Engineer: What is the loop lysine at the antibody's site on ferrous iron transport protein A, from Gammaproteobacteria?

The target reads: MLTLWDAPKGASVTITGLKQGLHQLVLNRLSEMGLDQGQTVLCLRRSPFNGPVVVAIADCVYSLEQQIASHIFIQPLS

The starting Fv reads: VH: EVQLVESGGGLVQPGGSLRLSCAASGFTFEEYSFHWVRQAPGKGLEWVASIIDDSIFKYYADSVKGRFTISADTSKNTAYLQMNSLRAEDTAVYYCARSPDEEDHLALLYWGQGTLVTVSS VL: DIQMTQSPSSLSASVGDRVTITCRASQSIIYLLAWYQQKPGKAPKLLIYSGTFLASGVPSRFSGSRSGTDFTLTISSLQPEDFATYYCQQLDLSGRWTFGQGTKVEIK

Structure prediction before any mutation:
Amino acid sequence: MLTLWDAPKGASVTITGLKQGLHQLVLNRLSEMGLDQGQTVLCLRRSPFNGPVVVAIADCVYSLEQQIASHIFIQPLS
Amino acid sequence: EVQLVESGGGLVQPGGSLRLSCAASGFTFEEYSFHWVRQAPGKGLEWVASIIDDSIFKYYADSVKGRFTISADTSKNTAYLQMNSLRAEDTAVYYCARSPDEEDHLALLYWGQGTLVTVSS
Amino acid sequence: DIQMTQSPSSLSASVGDRVTITCRASQSIIYLLAWYQQKPGKAPKLLIYSGTFLASGVPSRFSGSRSGTDFTLTISSLQPEDFATYYCQQLDLSGRWTFGQGTKVEIK
């Protein structure tokens, strides 16, 4: 299962779900960002040394830490 | 130092097939993507397909989806464009291009010289 | 259906003129716009990335600016080597790379 943490720079992906184990406060933040099943996300860059992945969601840009991005399932947008 | 060289162009009949290659040379490519952009004679640029590494992240223009397949062999630093069911409107110079590897931007910095594909009876 | 509206289609100018080319993005992904220069028989050359940043080795007379979804390429003082065709390009959220139709800058 691919996660948003696995998305390379330049990849456009669709969120397919959330992995079990995220704290409710984190789930609330993801919902506020619009990270729902079916949402399109573009990976803009990856930070070195396991730093955050930077993504575009609609017209906003977010930095997501590994522990968050690794819980967001994706598939390539085709 | 970075160089992109396209090959495999030529004359082909409608309904035929061709396979284009884009050989990359230079520094090691950590975030390695290939893009195909074509230009019909006297016309503008048209994006065709992209692949990120040798991966499942592949993207196609609607005009070629289902007929063209992009692939890559990272061990050979080479990308391919398999073109099937060719039509006259596919006649163009086909450029290979690459976005910068470690910058905060996504733009096509490196380009090859192009290879001509002519589809006519 | 994503389109880039680029204007004008062509223009005539003299050496030393200020030249302005406009591209309207069809979506609000404004930081992923680039500008390219192409001379006959040559591959395109990147000028501006992310709307406003000058690519390495590009003369400072080239600049990019943005107002909403309108992007402008400006050549502050046109030089003989600047007579070429210019394209804007957008990368959208769906991973599609879309070019404007081009602007041909010709000597007057």

Analyst: That is the target's Lys9, which meets the heavy chain's CDR-H3. Binder residues carry HC or LC and are numbered sequentially along each chain; unprefixed residues are the target's. All structures and binding effects here come from computer modelling, not measurement.

Engineer: The first trial puts serine in place of HC Asp104, which packs against Arg45 from CDR-H3 and forms a salt bridge with it. What happens?

Analyst: Predicted binding is essentially unchanged, so the start remains the running best. Serine only grazes Lys9 and the bridge is gone, suggesting that this charge pair adds little.

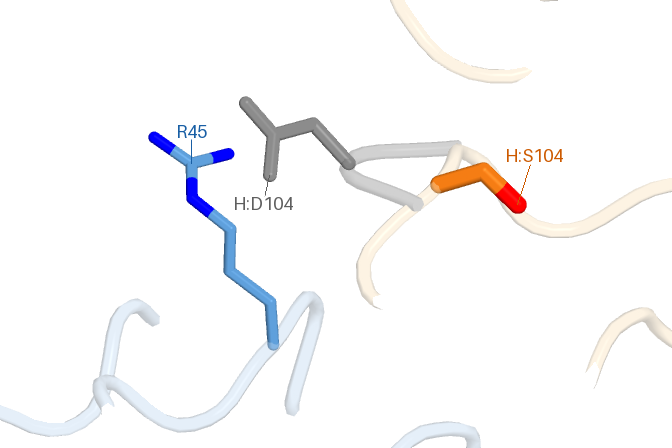
Serine (orange) in place of HC Asp104 (gray), with the target's Arg45 (blue). Here and below, any dashes link polar atoms that lie close in one sampled model; the discussion ignores those that don't recur across predictions.

Engineer: What about phenylalanine in place of LC Ala55, a CDR-L2 residue with no lasting target contact?

Analyst: The design fares about the same in silico, and alanine stays. The ring makes no lasting contact either, probably being too far away.

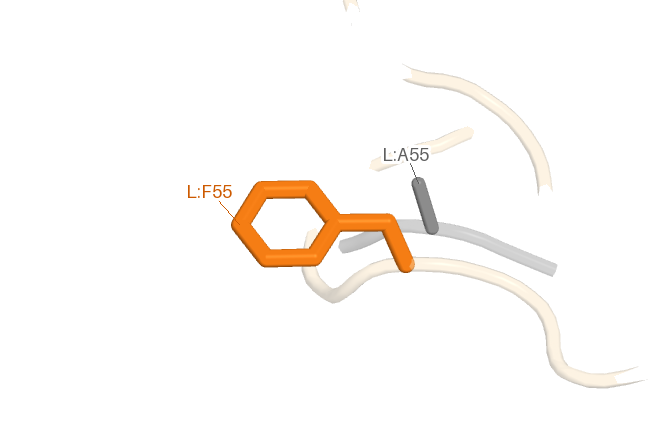
Phenylalanine in place of LC Ala55, with no target residue near enough to draw.

Engineer: And isoleucine in place of LC Leu32, which rests against Leu44 from CDR-L1?

Analyst: Predicted binding holds level, so leucine stays. Both this position and HC Leu106 lose Leu44, while LC Tyr31 gains packing on Ala56 and a hydrogen bond to the Ala58 backbone, which may compensate.

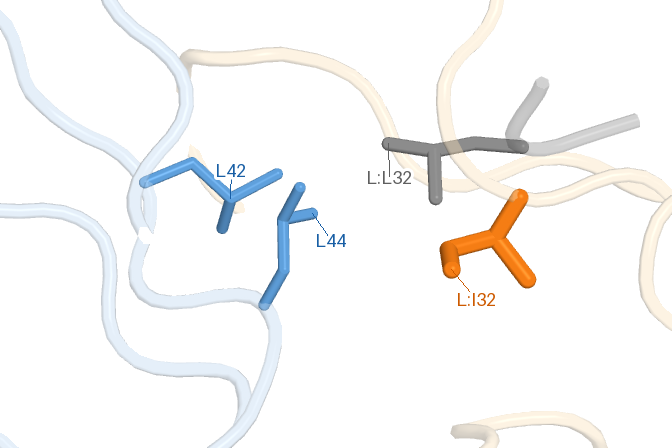
Isoleucine in place of LC Leu32, beside Leu42 and Leu44.

Engineer: Next is valine in place of HC His105, which only brushes Lys9 from CDR-H3.

Analyst: This outperforms the start in silico and becomes the running best. The valine's backbone hydrogen-bonds to Lys9, the backbone of HC Glu102 takes over from HC Glu103 in bonding to that lysine, and LC Tyr31 reaches Ala56. Valine's branched side chain may favor a loop shape that presents its backbone better.

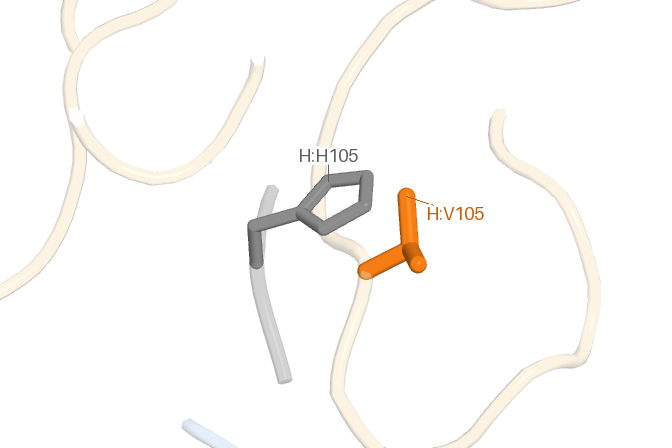
Valine in place of HC His105, with no target residue close enough to show.

Engineer: Now comes phenylalanine in place of HC Leu106, with isoleucine in place of LC Leu91. The former leucine lies against Lys9, Gly10 and Leu44, and the latter, in CDR-L3, against Leu42.

Analyst: Together they leave predicted binding about where it is, and neither is kept. Phenylalanine covers the same residues, while isoleucine leaves Leu42 and just skims Gly10. The aromatic ring seems to fit, though opposing effects could be cancelling.

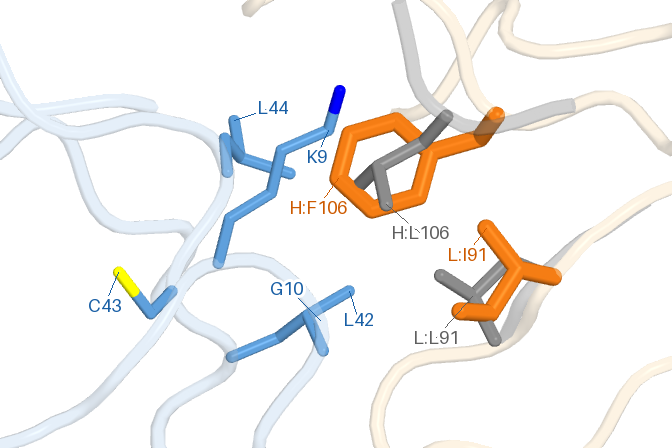
Phenylalanine in place of HC Leu106 and isoleucine in place of LC Leu91, with Lys9, Gly10, Leu42, Cys43 and Leu44.

Engineer: In CDR-H2, HC Tyr59 packs against Ala11 and Ser12 and hydrogen-bonds to the Ser12 backbone. How does isoleucine do in its place?

Analyst: It is predicted to bind more weakly, so tyrosine stays. Isoleucine keeps no stable contact, presumably because it has neither the ring's reach nor a hydroxyl for the strand's backbone.

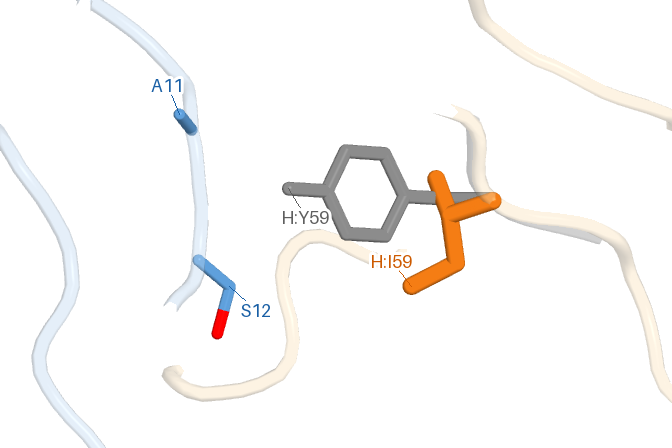
Isoleucine in place of HC Tyr59, near Ala11 and Ser12.

Engineer: The same loop takes valine in place of HC Ile52 and isoleucine in place of HC Phe57. Both original residues touch Pro8 and Ala11; HC Ile52 also meets Gly10, and HC Phe57 meets Val13 and Pro76.

Analyst: Predicted binding is sharply reduced, and both edits are dropped. The complex has no reliable modelled arrangement, so there are no new contacts to read. Shrinking both side chains may undo their shared nonpolar packing, but the loss cannot be assigned to either.

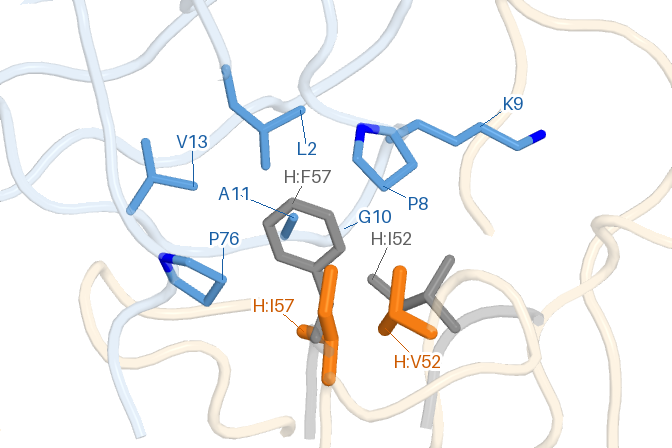
Valine in place of HC Ile52 and isoleucine in place of HC Phe57, with Leu2, Pro8, Lys9, Gly10, Ala11, Val13 and Pro76.

Engineer: What of methionine alone in place of HC Phe57, on that same patch?

Analyst: It underperforms the running best in silico and is discarded. Methionine still reaches Pro8, Val13 and Pro76 but misses Ala11. A flat, rigid ring probably covers this surface better than a flexible chain.

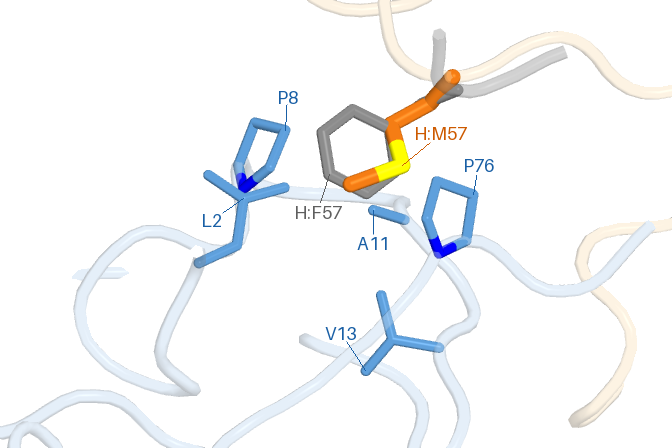
Methionine in place of HC Phe57, among Leu2, Pro8, Ala11, Val13 and Pro76.

Engineer: In CDR-L3, LC Leu93 packs against Ala56 and Ala58, and its backbone bonds to Ser12. What does isoleucine do in its place?

Analyst: Predicted binding is improved, making this the running best. Isoleucine keeps the Ser12 bond and Ala56 but trades Ala58 for Thr40, while LC Tyr31 lets go of Ala56. Branching nearer the backbone may fit these strands better.

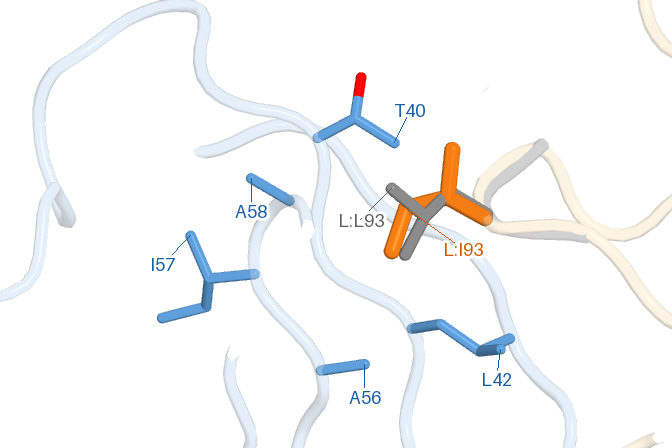
Isoleucine in place of LC Leu93, with Thr40, Leu42, Ala56, Ile57 and Ala58.

Engineer: Then there is glutamine in place of HC Asp101, with alanine in place of LC Gly95. The aspartate barely reaches Lys9, and the glycine barely reaches Ser12.

Analyst: The pair is predicted to bind more tightly, and both edits enter the running best. Glutamine hydrogen-bonds to the Lys9 backbone, and alanine lightly touches Gly10, Ser12 and Leu42, though LC Tyr31 loses Leu44 and Val61. The amide can donate a bond that aspartate cannot, and alanine may steady CDR-L3, but neither edit is isolated.

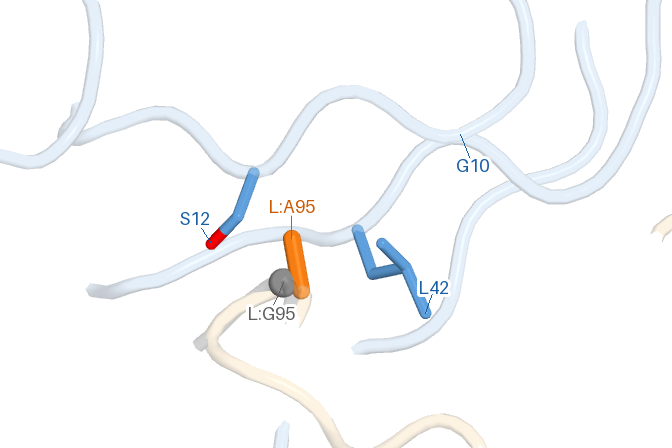
Alanine in place of LC Gly95, near Gly10, Ser12 and Leu42.

Engineer: How about glutamine in place of LC Ser94, which skims Ser12 and Leu77?

Analyst: There is no clear change in predicted binding, so serine stays. The longer side chain packs against Leu77, and LC Tyr31 regains Val61, but these contacts seem to matter little.

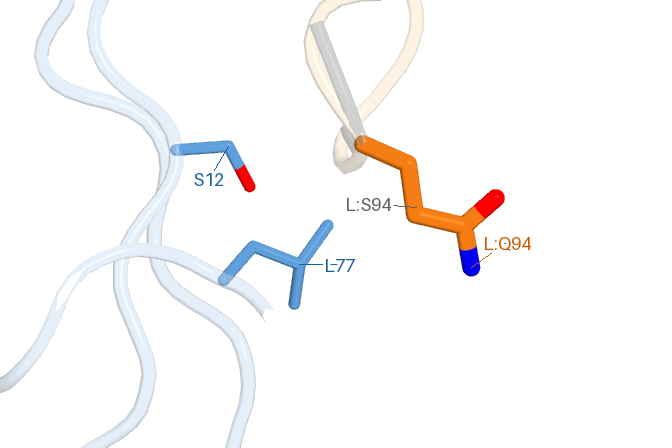
Glutamine in place of LC Ser94, with Ser12 and Leu77.

Engineer: Suppose that edit comes with valine in place of HC Asp53, a CDR-H2 residue without stable target contact?

Analyst: The design ties with the running best in silico, and neither edit is retained. Glutamine again meets Leu77, and valine appears to find nothing to pack against.

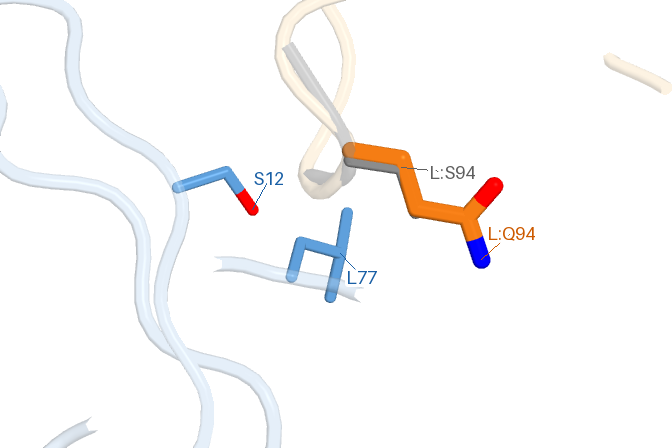
Glutamine in place of LC Ser94, beside Ser12 and Leu77.

Engineer: HC Leu106 now lies against Lys9 and Leu44. What follows from valine in its place?

Analyst: Predicted binding is reduced, and leucine stays. Valine keeps Lys9 but loses Leu44, so it is probably too short to span the two, as leucine and phenylalanine do.

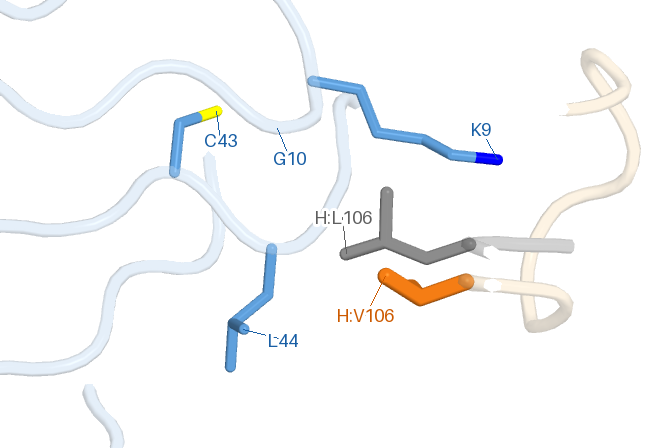
Valine in place of HC Leu106, with Lys9, Gly10, Cys43 and Leu44.

Engineer: And asparagine in place of LC Ile93, which now packs against Leu42 and Ala56 while bonding to Ser12?

Analyst: It performs about equally in silico, so isoleucine remains. The backbone bond to Ser12 survives, and a new hydrogen bond to the Ala58 backbone may offset the lost packing.

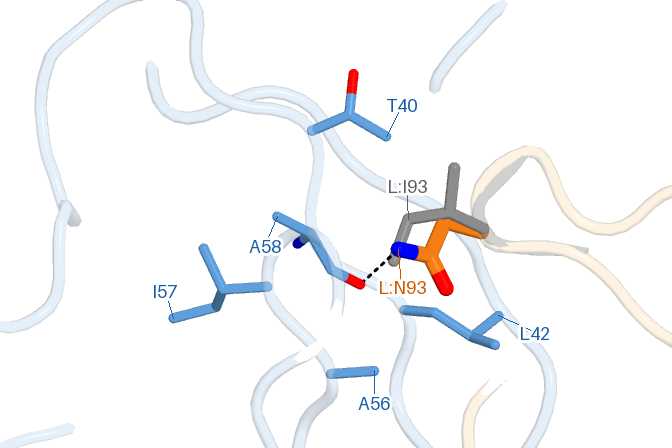
Asparagine in place of LC Ile93, among Thr40, Leu42, Ala56, Ile57 and Ala58.

Engineer: What about arginine in place of HC Leu106, between Lys9 and Leu44?

Analyst: That design is predicted to bind much more weakly and is set aside. Arginine packs against Lys9 but brings a like charge close to it. The Leu44 contact disappears, as does the bond from the HC Pro100 backbone to Lys9. Repulsion probably compounds the lost packing.

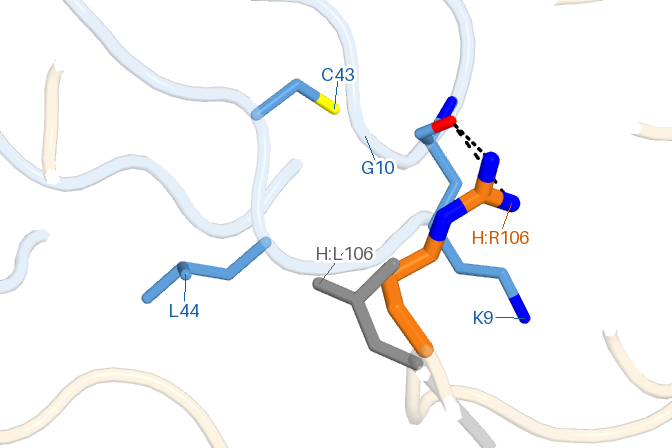
Arginine in place of HC Leu106, near Lys9, Gly10, Cys43 and Leu44.

Engineer: Next is glutamate in place of LC Ala95, which sits lightly against Gly10, Ser12 and Leu42.

Analyst: It underperforms by a wide margin in silico, so alanine stays. Yet glutamate packs against Ala11 and Ser12 and hydrogen-bonds to Ser12, while LC Ile93 shifts from Ala56 to Ile57. The contacts do not explain the drop; crowding or burial of a charge might.

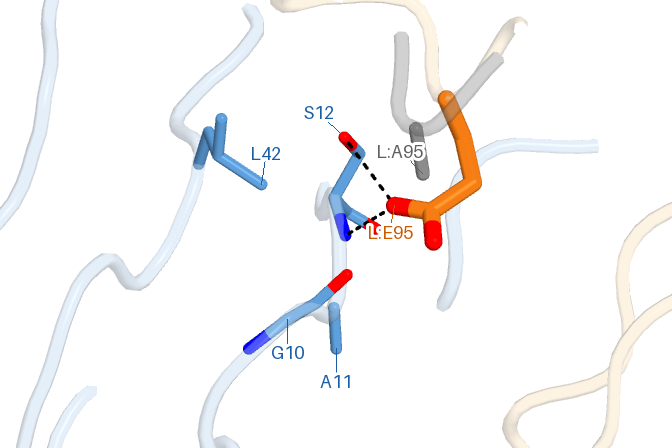
Glutamate in place of LC Ala95, with Gly10, Ala11, Ser12 and Leu42.

Engineer: How does threonine do in place of LC Ile93, with its Leu42, Ala56 and Ser12 contacts?

Analyst: Predicted binding hardly moves, and isoleucine is retained. Threonine loses Ala56 but keeps Leu42 and the backbone bond to Ser12. Like asparagine, it suggests that fit matters more here than hydrophobicity.

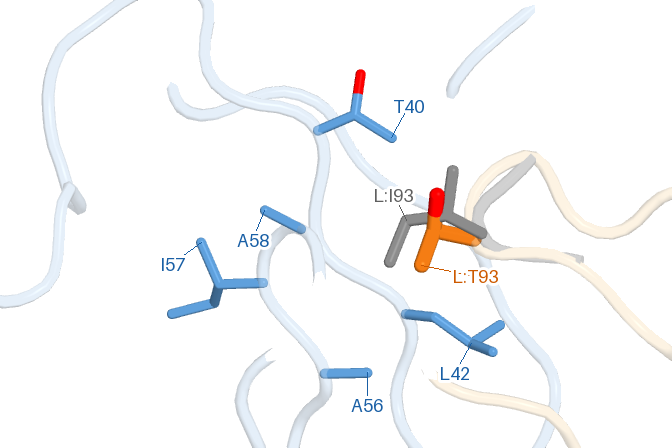
Threonine in place of LC Ile93, with Thr40, Leu42, Ala56, Ile57 and Ala58.

Engineer: And leucine in place of HC Glu102, whose backbone bonds to Lys9, together with glutamine in place of LC Ser94, near Ser12 and Leu77?

Analyst: Predicted binding is about unchanged, and neither is adopted. Glutamine meets Leu77, while leucine holds no target contact. Other CDR-H3 bonds to Lys9 may make this one dispensable.

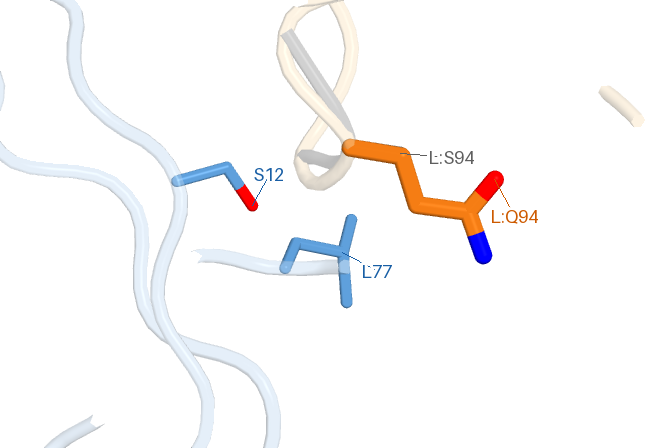
Glutamine in place of LC Ser94, shown with Ser12 and Leu77.

Engineer: Which design is best overall?

Analyst: The one carrying HC Gln101, HC Val105, LC Ile93 and LC Ala95. It far outperforms the start in silico, with a confidently modelled interface.

Its sequence is: VH: EVQLVESGGGLVQPGGSLRLSCAASGFTFEEYSFHWVRQAPGKGLEWVASIIDDSIFKYYADSVKGRFTISADTSKNTAYLQMNSLRAEDTAVYYCARSPQEEDVLALLYWGQGTLVTVSS VL: DIQMTQSPSSLSASVGDRVTITCRASQSIIYLLAWYQQKPGKAPKLLIYSGTFLASGVPSRFSGSRSGTDFTLTISSLQPEDFATYYCQQLDISARWTFGQGTKVEIK

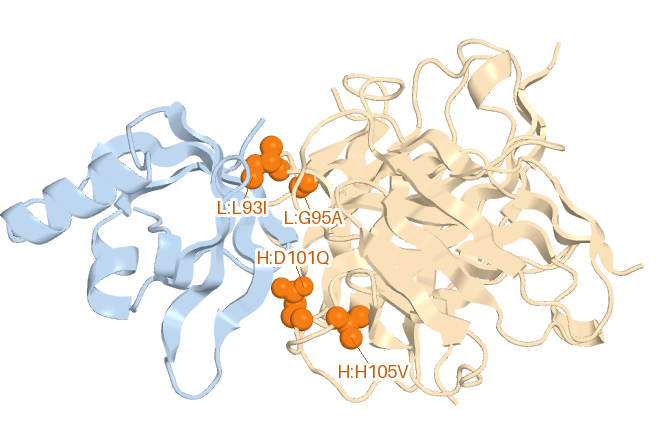
The final complex, with the target pale blue, the binder pale orange and the side chains that differ from the start as orange spheres.

Engineer: So what does this target want from a binder?

Analyst: The predictions favor a CDR-H3 that surrounds Lys9 with hydrogen bonds, from the backbones of HC Pro100, HC Glu102 and HC Val105 and from HC Gln101. HC 106 is best left large and nonpolar, reaching Leu44. In CDR-H2, they favor HC Ile52 and aromatic HC Phe57 over the patch around Pro8 and Ala11, and HC Tyr59 bonding to the Ser12 backbone. LC 93 holds Ser12 through its own backbone, with isoleucine, threonine or asparagine preferred to leucine, and a small residue suits LC 95.

They argue against trimming those CDR-H2 side chains, a short or positive residue at HC 106, and glutamate at LC 95. The Arg45 salt bridge and extra packing on Leu77 bring no clear predicted benefit.